# An antibody interface with the thiosulfate sulfurtransferase GlpE

The target, bacterial thiosulfate sulfurtransferase GlpE: MSTFKHLSVDQAQQLLQDDNCQIVDIRDQQSYSLNHIEGATHLHNENVAGFVDAADKNAPLIVYCYHGNSSQGAAQYFANQGFAEVYSMDGGFEQWRQLYPSVSDN

The starting antibody Fv, numbered sequentially along each chain: VH: QVQLLESGAVLARPGTSVKISCKASGFTFGEYGMHWVKQRPGQGLEWIGGNYNPLFPAMYDPKFQGRVTITADTSTSTVFMELSSLRSEDTAVYYCARDAQSSLDYWGQGTLVTVSS VL: DIQMTQSPSSLSASVGDRVTITCKASQDIYNDVSWYQQKPEKAPKSLIYYTDRLEDGVPSRFSGSGSGTDYTLTISSLQPEDFATYYCLQDYSSPLTFGGGTKVEIK

Modelled complex:
Amino acid sequence: MSTFKHLSVDQAQQLLQDDNCQIVDIRDQQSYSLNHIEGATHLHNENVAGFVDAADKNAPLIVYCYHGNSSQGAAQYFANQGFAEVYSMDGGFEQWRQLYPSVSDN
Amino acid sequence: QVQLLESGAVLARPGTSVKISCKASGFTFGEYGMHWVKQRPGQGLEWIGGNYNPLFPAMYDPKFQGRVTITADTSTSTVFMELSSLRSEDTAVYYCARDAQSSLDYWGQGTLVTVSS
Amino acid sequence: DIQMTQSPSSLSASVGDRVTITCKASQDIYNDVSWYQQKPEKAPKSLIYYTDRLEDGVPSRFSGSGSGTDYTLTISSLQPEDFATYYCLQDYSSPLTFGGGTKVEIK
């Protein structure tokens, strides 16, 4: 299957209780540094290829952005790269931070 | 200051293709998504597609059924939209817009495409 | 796809009137709505994003509100330069969808 699924913020929170779940943040660097979901890897031009090469493609992958739109394109890209279970989080980080904890780099 | 400058008006025949451009200045091009929006004469706004994040391929409204391709040239800070198999209902103004991920905050001046038989 | 039902489609009002324009989404869009003003022969101009946040340079007579499926643009005291067509946009889920527009005419 070469497509992604939608995931609500509540479903994402539940799925992240699984140690096997991977999560990536595709927002800009400043937004990530300021506040992001705990455990999220920040993806940018320099590390996307390395992430794809190193990741467990059979493990669940959650992709999020600000609002849940950019992450759909990204999720489709990862599905095309062989990730078996890819989600785009609806509502993105902006909805997550209204409901659940987040962390900062500084 | 942020500016989006679109290419000039186009007169095209049905069944041909058109490629229009949107040159960005005043911001770091690769940090924002870019979208295309259609407006037929006297009608409302209609999203065509865009690359929500420059790291990843564009997404499209299915209504265009694979007729639209959005590309970018980061060396010239320019986004392109190519629309193929032109039909009379493709006569419209085409806007490019910058995605600040909470709004389409800056827009080009629009490109009129006229499809006439 | 998320449908955005915008109402009214047109209205006439006098300078100084309070104008209210609504958009109803076919599902919860979690405040991910923005509002645009378009004057004839011009590109749209962003007014409000994320329900109630004004873009820079937008007069304070413009405000937004709402939650869930119901969202509102308000112009508290209509000015002659506010004659335009207004659109809402949901940016919660692809494809992005605009409301049908509201043409505001000055009496």
């Amino acid at each position: 299957m070469s497509t992604f699924k939608h995931l609500s913020v509540d479903q994402a929170q539940q799925l992240l209780q699984d140690d096997n779940c991977q999560i990536v943040d595709i927002r800009d660097q400043q937004s990530y540094s300021l506040n992001h979901i705990e455990g999220a890897t920040h993806l940018h031009n320099e590390n996307v290829a390395g992430f794809v090469d190193a990741a467990d493609k059979n493990a669940p992958l959650i992709v999020y952005c600000y609002h849940g739109n950019s992450s759909q394109g990204a999720a489709q890209y990862f599905a095309n790269q062989g990730f078996a279970e890819v989600y785009s989080m609806d509502g993105g980080f902006e909805q997550w931070r209204q409901l659940y904890p987040s962390v900062s780099d500084n | 200051q942020v500016q989006l400058l679109e290419s000039g008006a186009v007169l095209a025949r049905p069944g041909t293709s058109v490629k229009i451009s949107c040159k960005a200045s005043g911001f770091t091009f690769g940090e924002y998504g870019m979208h295309w929006v259609k407006q037929r004469p006297g009608q409302g706004l209609e999203w065509i597609g865009g690359n929500y994040n420059p790291l990843f391929p564009a997404m499209y409204d299915p209504k265009f059924q694979g007729r639209v391709t959005i590309t970018a040239d980061t060396s010239t800070s320019t986004v392109f939209m190519e629309l193929s198999s032109l039909r009379s209902e493709d006569t419209a103004v085409y806007y490019c817009a910058r995605d600040a991920q909470s709004s389409l905050d800056y827009w080009g001046q629009g490109t009129l495409v006229t499809v006439s038989s | 796809d998320i449908q955005m039902t915008q109402s009214p489609s047109s209205l006439s009002a006098s300078v100084g009137d309070r104008v209210t324009i609504t958009c109803k989404a076919s599902q919860d869009i979690y405040n991910d709505v923005s509002w645009y003003q378009q004057k004839p022969e011009k590109a749209p101009k962003s007014l409000i994003y994320y329900t109630d946040r004004l873009e820079d340079g937008v007069p304070s007579r413009f405000s937004g509100s709402g939650s869930g499926t119901d969202y509102t643009l308000t112009i508290s005291s209509l000015q002659p330069e506010d004659f335009a067509t207004y659109y809402c946009l949901q940016d919660y889920s692809s494809p992005l969808t605009f409301g049908g527009g509201t043409k505001v005419e000055i009496k």

All structures and outcomes here are unverified predictions from a structural model, not measurements.

## CDR-H2 and the light-chain edge

The first candidate carried heavy L55I, in CDR-H2, where leucine lay against the target's loop residues H44 and N45. It scored level with the starting design, which remained the template (the best design so far). Isoleucine kept both contacts and added target L43, while heavy S102 left target H67. This spot seemed to accept either aliphatic shape.

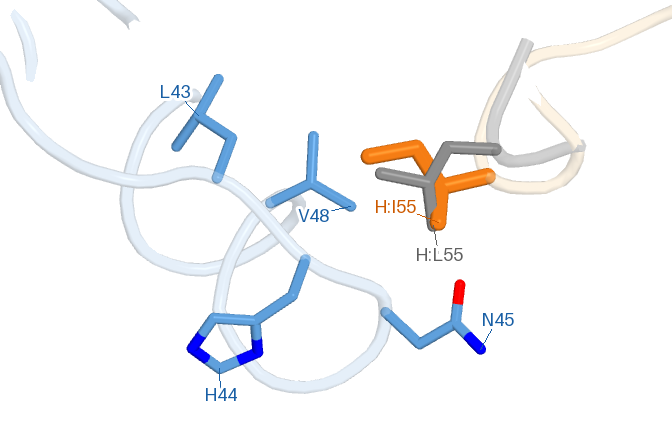
Heavy L55I beside target L43, H44, N45 and V48, with the old side chain gray, the new one orange and the target's residues blue. Throughout, dashed lines are the polar contacts of just the one model drawn; some don't hold up in repeat predictions, and the text doesn't count them.

Candidate 2 combined heavy Y52D with heavy Q101S, in CDR-H3. Y52 had rested on target N69 and S70, while Q101 touched target Y66 and hydrogen-bonded to S70. The pair was predicted to be harmful. No reliable pose emerged, possibly because shortening both side chains removed too much support around S70.

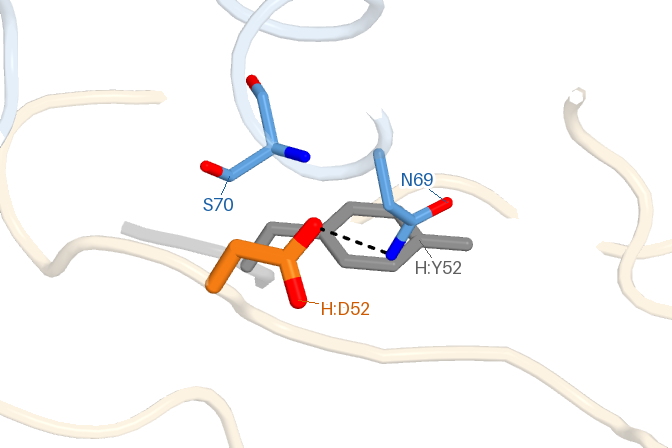
Heavy Y52D with target N69 and S70.

Light Y30H replaced a CDR-L1 tyrosine that had no consistent contact with GlpE. The mutation was predicted to be harmless and was not kept. Histidine found no steady partner either. Elsewhere, heavy Y52 lost target N69 and heavy S102 lost target H67, at no evident cost.

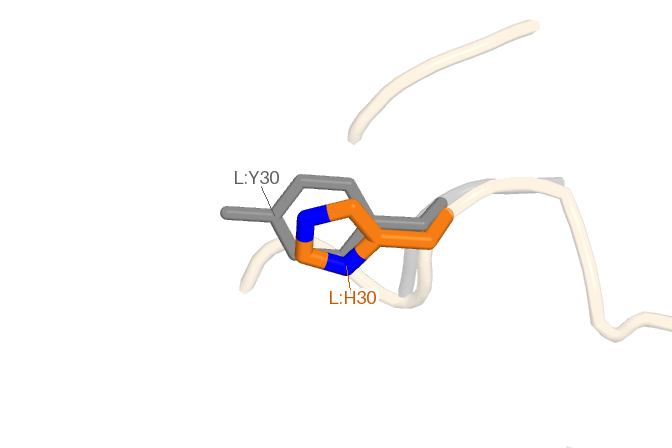
Light Y30H, with the old binder laid onto the new pose and no target residue near enough to draw.

## Heavy Q101 and the surrounding loops

Candidate 4 brought together heavy F56G, heavy Q101L and light S93L. F56 had nestled among target I26, A74, Y77 and F78; Q101 met target Y66 and S70; and S93, in CDR-L3, grazed target H6 and Q72. The result was inferior by the score, and its placement was uncertain. Removing a ring from a hydrophobic patch and losing a polar side chain were both plausible costs.

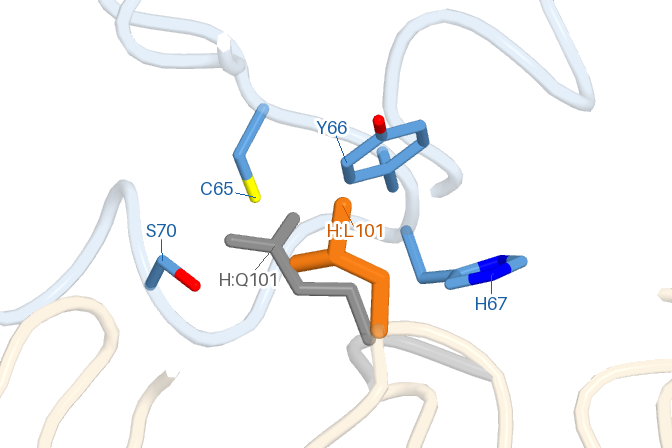
Heavy Q101L near target C65, Y66, H67 and S70, with the candidate laid onto the template's pose.

Next came heavy P57L with heavy Q101Y. The proline had leaned on target Y77, and the glutamine on target Y66 and S70. This candidate scored below the template and could not be positioned with confidence. Proline may have held CDR-H2 in shape, or tyrosine may have been too bulky at position 101.

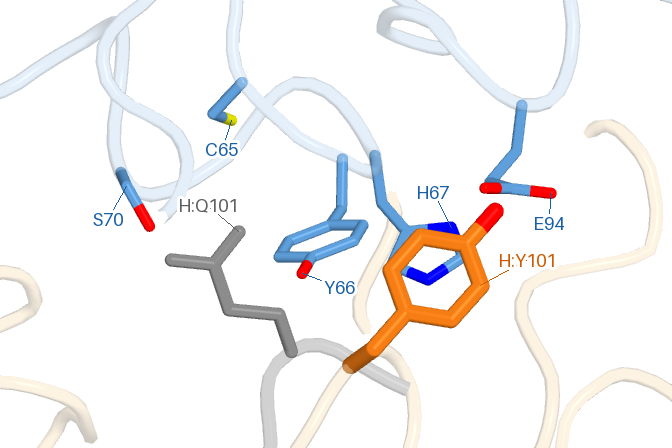
Heavy Q101Y near target C65, Y66, H67, S70 and E94, with the candidate overlaid on the template's pose.

Light Y50D altered a CDR-L2 residue that only brushed target H67. It was predicted to be tolerated, without gain, so the template stood. Aspartate made no steady contact, and heavy S102 slipped off H67 again. The tyrosine apparently contributed little at this stage.

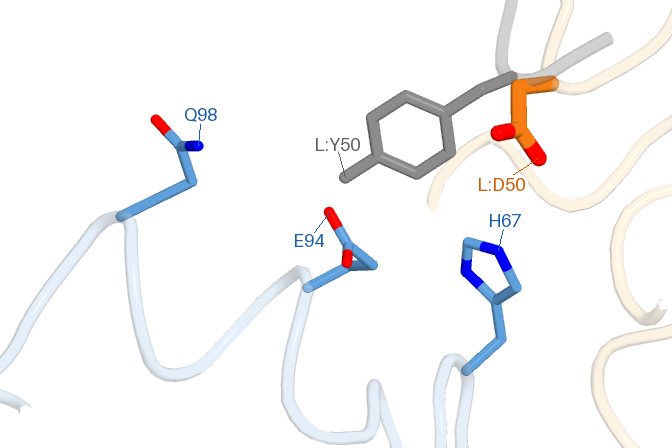
Light Y50D with target H67, E94 and Q98.

Candidate 7 carried heavy F56W, heavy Q101M and light S94I. These replaced the ring against target I26, A74, Y77 and F78, the glutamine bonded to target S70, and a serine skimming target Q72. Together they were predicted to be damaging. The model settled on no dependable pose. Tryptophan may have overfilled the patch, although every candidate so far that scored lower had also lost Q101.

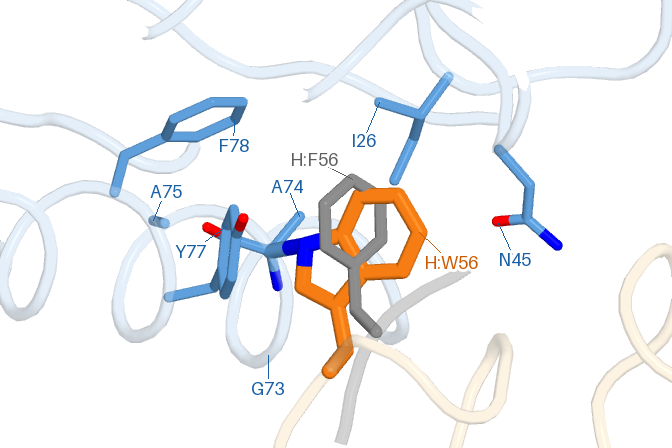
Heavy F56W among target I26, N45, G73, A74, A75, Y77 and F78.

## The target's N69 region and the light-chain rim

Candidate 8 paired heavy Y52H with light S93H. The tyrosine had covered target N69 and S70, and the serine had scarcely reached target H6 and Q72. It scored far above the template and replaced it.

Heavy H52 kept the tyrosine's contacts, while light H93 both packed against and hydrogen-bonded to target H6 and D90. Heavy L55 gained target V48, heavy M59 gained target F4, and heavy S102 bonded to N69. Light D91 lost a bond to N69, and heavy Q101 and S102 left target Y66 and H67, respectively. Histidine's longer reach and polar ring offered a likely explanation at light 93, but neither mutation was tested alone.

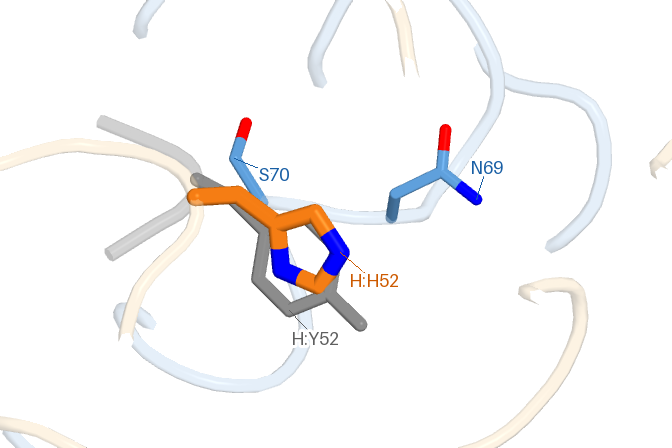
Heavy Y52H with target N69 and S70.

On this template, light Y30L replaced the tyrosine that still lacked a steady partner. The mutation was predicted to be helpful and was carried forward. Leucine only lightly touched target G91 and Q95. Since histidine had changed little here, a compact aliphatic side chain may have suited this edge better than a ring, though such faint contacts explained little.

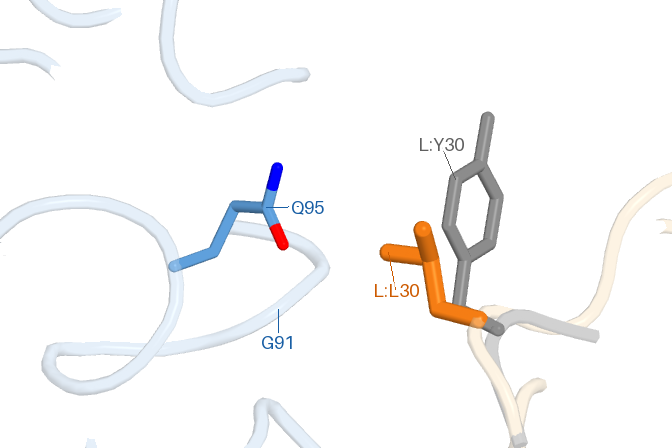
Light Y30L with target G91 and Q95.

Candidate 10 added heavy S102D, light N31Y and light S94I. S102 had hydrogen-bonded to target N69, N31 had no stable contact, and S94 bonded to target Q72 through its backbone. The combination was superior by the score and became the template.

Heavy D102 bonded to both target H67 and N69 and rested against H67, as suits a carboxylate beside hydrogen-bond donors. Light I94 kept the backbone bond and added packing on Q72, while light Y31 stayed unengaged. Heavy Q101 regained target Y66 and made a backbone bond to N69, light D32 lost its bond to N69, and heavy M59 traded target F4 and Q72 for Q76. D102 and I94 were plausible contributors, but their shares could not be separated.

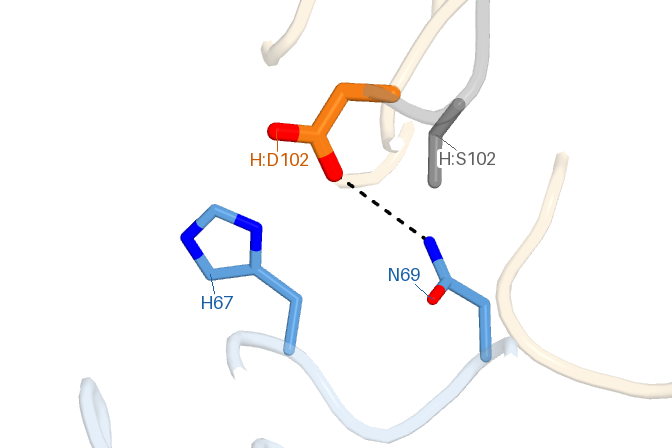
Heavy S102D with target H67 and N69.

## CDR-H2, CDR-H3 and CDR-L3 across the target's helix

Heavy L55G, F56L and D102A made up candidate 11. L55 had covered target H44, N45 and V48, F56 sat in its hydrophobic patch, and D102 bonded to target H67 and N69. This trio was predicted to be severely damaging. No trustworthy pose remained, probably because nonpolar packing and polar bonds were stripped away together.

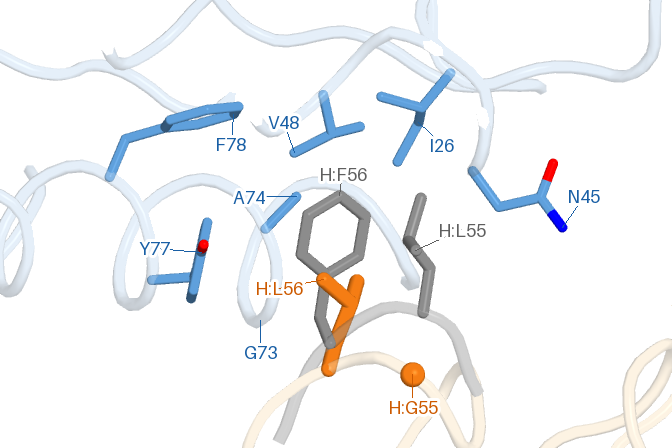
Heavy F56L and L55G near target I26, N45, V48, G73, A74, Y77 and F78, with the candidate laid onto the template's pose.

Heavy N53Q lengthened a CDR-H2 side chain that just skirted target I26 and S70. By the score it was about equal to the template, which stayed. Glutamine was just as marginal a contact. Heavy F56 gained target G73, while heavy D102 lost its packing on target H67 and its bond to N69, suggesting that those interactions were not indispensable.

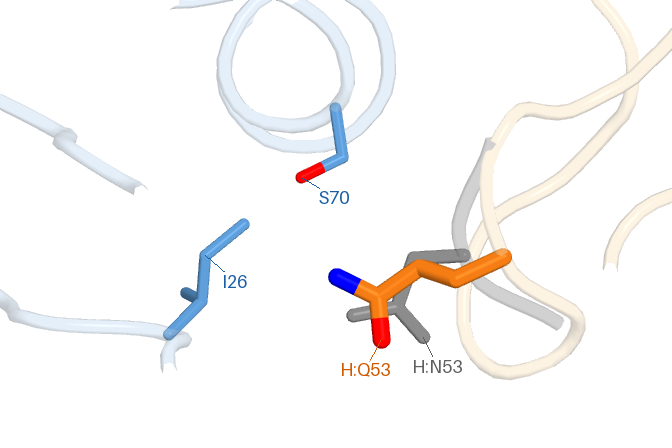
Heavy N53Q with target I26 and S70.

Candidate 13 rewrote CDR-L3 with light D91Y, Y92R and H93Q. D91 had grazed target N69, Y92 lay on target D90 with a backbone bond to Q72, and H93 held target H6 and D90. It scored far below the template.

The new contacts looked attractive. Light Y91 packed on N69 and bonded to it through the backbone. Light R92 kept the Q72 bond, bonded to H6 and formed a salt bridge with D90. Heavy N53 bonded to the target's I26 backbone, and light R53 paired with target E94. However, light Q93 no longer held H6 or D90, heavy H52 and Q101 lost contacts with N69, and heavy D102 lost its bond to H67. Salt bridges, which pay a price for displacing water, apparently could not make up for the lost fit.

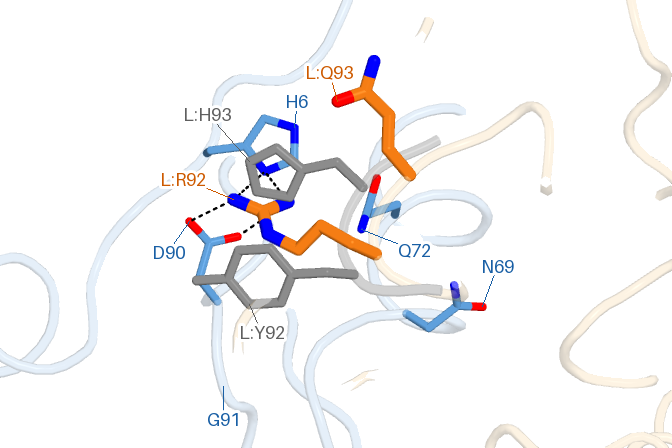
Light Y92R and H93Q with target H6, N69, Q72, D90 and G91.

Heavy H52D and Q101S returned to the residues tried in candidate 2. H52 had lain on target N69 and S70, and Q101 on target Y66, with a backbone bond to N69. The pair was predicted to be very harmful. D52 kept both contacts and bonded to the S70 backbone, and light D32 and D91 bonded to N69. Yet S101 hardly reached Y66 or N69, and heavy D102 lost its H67 packing and N69 bond. A loosened CDR-H3 or an unfavorable charge at position 52 could have been responsible.

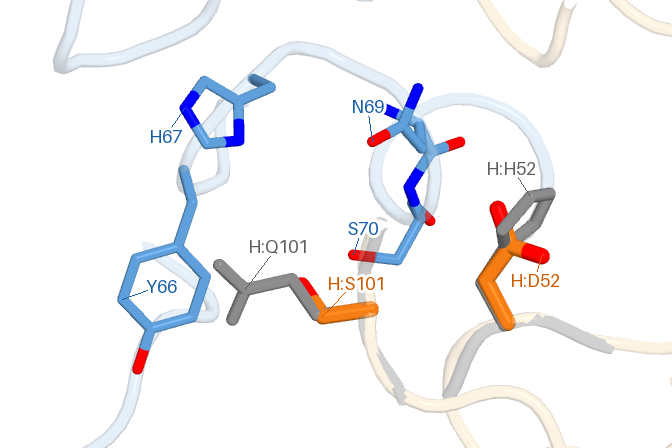
Heavy H52D and Q101S with target Y66, H67, N69 and S70.

Candidate 15 introduced heavy L55I and F56I, replacing the leucine on target H44, N45 and V48 and the ring on target I26, A74, Y77 and F78. It was far inferior by the score. I55 retained only N45, and I56 reached only G73 and A74, while light D32 gained a bond to target N69 and heavy D102 lost one. Because L55I alone had been tolerated, albeit on the starting design, the missing ring was the likelier cause.

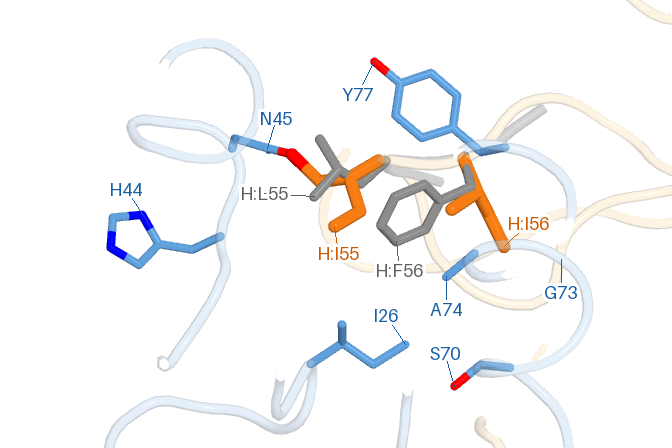
Heavy F56I and L55I with target I26, H44, N45, S70, G73, A74 and Y77.

Candidate 16 joined heavy P57Y to light L30F. The proline had touched target Y77, and the leucine by now rested on target Q95. The score placed it far below the template. Heavy Y57 spread over target Q76, Y77 and N80 and bonded to N80, light F30 kept Q95, and heavy F56 gained target G73. But heavy L55 left target H44, and the backbone bonds from heavy Q101 to N69 and light I94 to Q72 disappeared. One or both new rings may have shifted the antibody out of register.

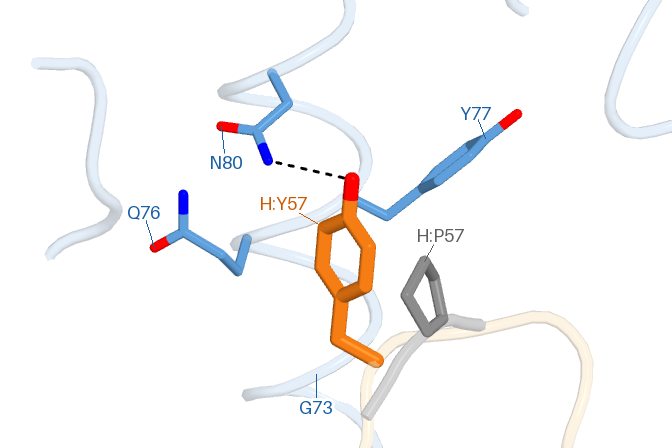
Heavy P57Y with target G73, Q76, Y77 and N80.

## The interface as a whole

The best design was candidate 10, carrying heavy Y52H and S102D and light Y30L, N31Y, S93H and S94I. It scored far above the starting design, and its interface was modelled with confidence.

Its sequence: VH: QVQLLESGAVLARPGTSVKISCKASGFTFGEYGMHWVKQRPGQGLEWIGGNHNPLFPAMYDPKFQGRVTITADTSTSTVFMELSSLRSEDTAVYYCARDAQDSLDYWGQGTLVTVSS VL: DIQMTQSPSSLSASVGDRVTITCKASQDILYDVSWYQQKPEKAPKSLIYYTDRLEDGVPSRFSGSGSGTDYTLTISSLQPEDFATYYCLQDYHIPLTFGGGTKVEIK

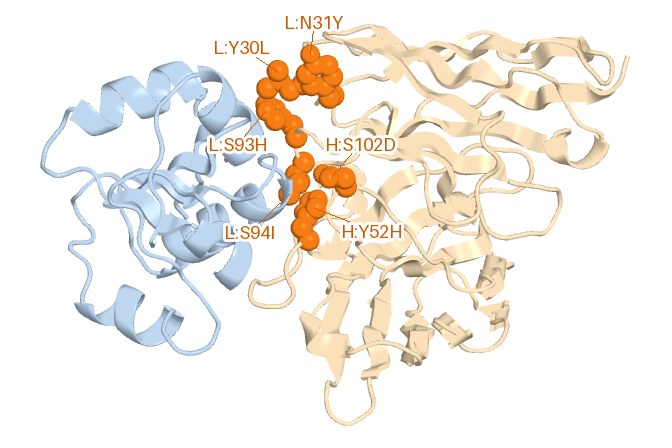
The final complex, with the target pale blue, the binder pale orange and the side chains that differ from the start as orange spheres.

The predictions favored a hydrophobic CDR-H2: phenylalanine at heavy 56 against target I26, A74, Y77 and F78, an aliphatic residue at heavy 55, and proline at heavy 57, with heavy M59 on target G73 and Q76. Around target Y66, H67, N69 and S70, they favored the polar set of heavy H52, Q101 and D102. On the light chain, they favored Y92 on target D90, a histidine at 93 spanning H6 and D90, I94 on Q72, and leucine at 30 beside Q95.

The predictions argued against resizing heavy F56, replacing heavy P57 or Q101, placing aspartate at heavy 52, or rewriting light 91 to 93 together. All of these were tried only in combinations, so individual blame remained uncertain. New hydrogen bonds and salt bridges were not enough when the existing fit was lost.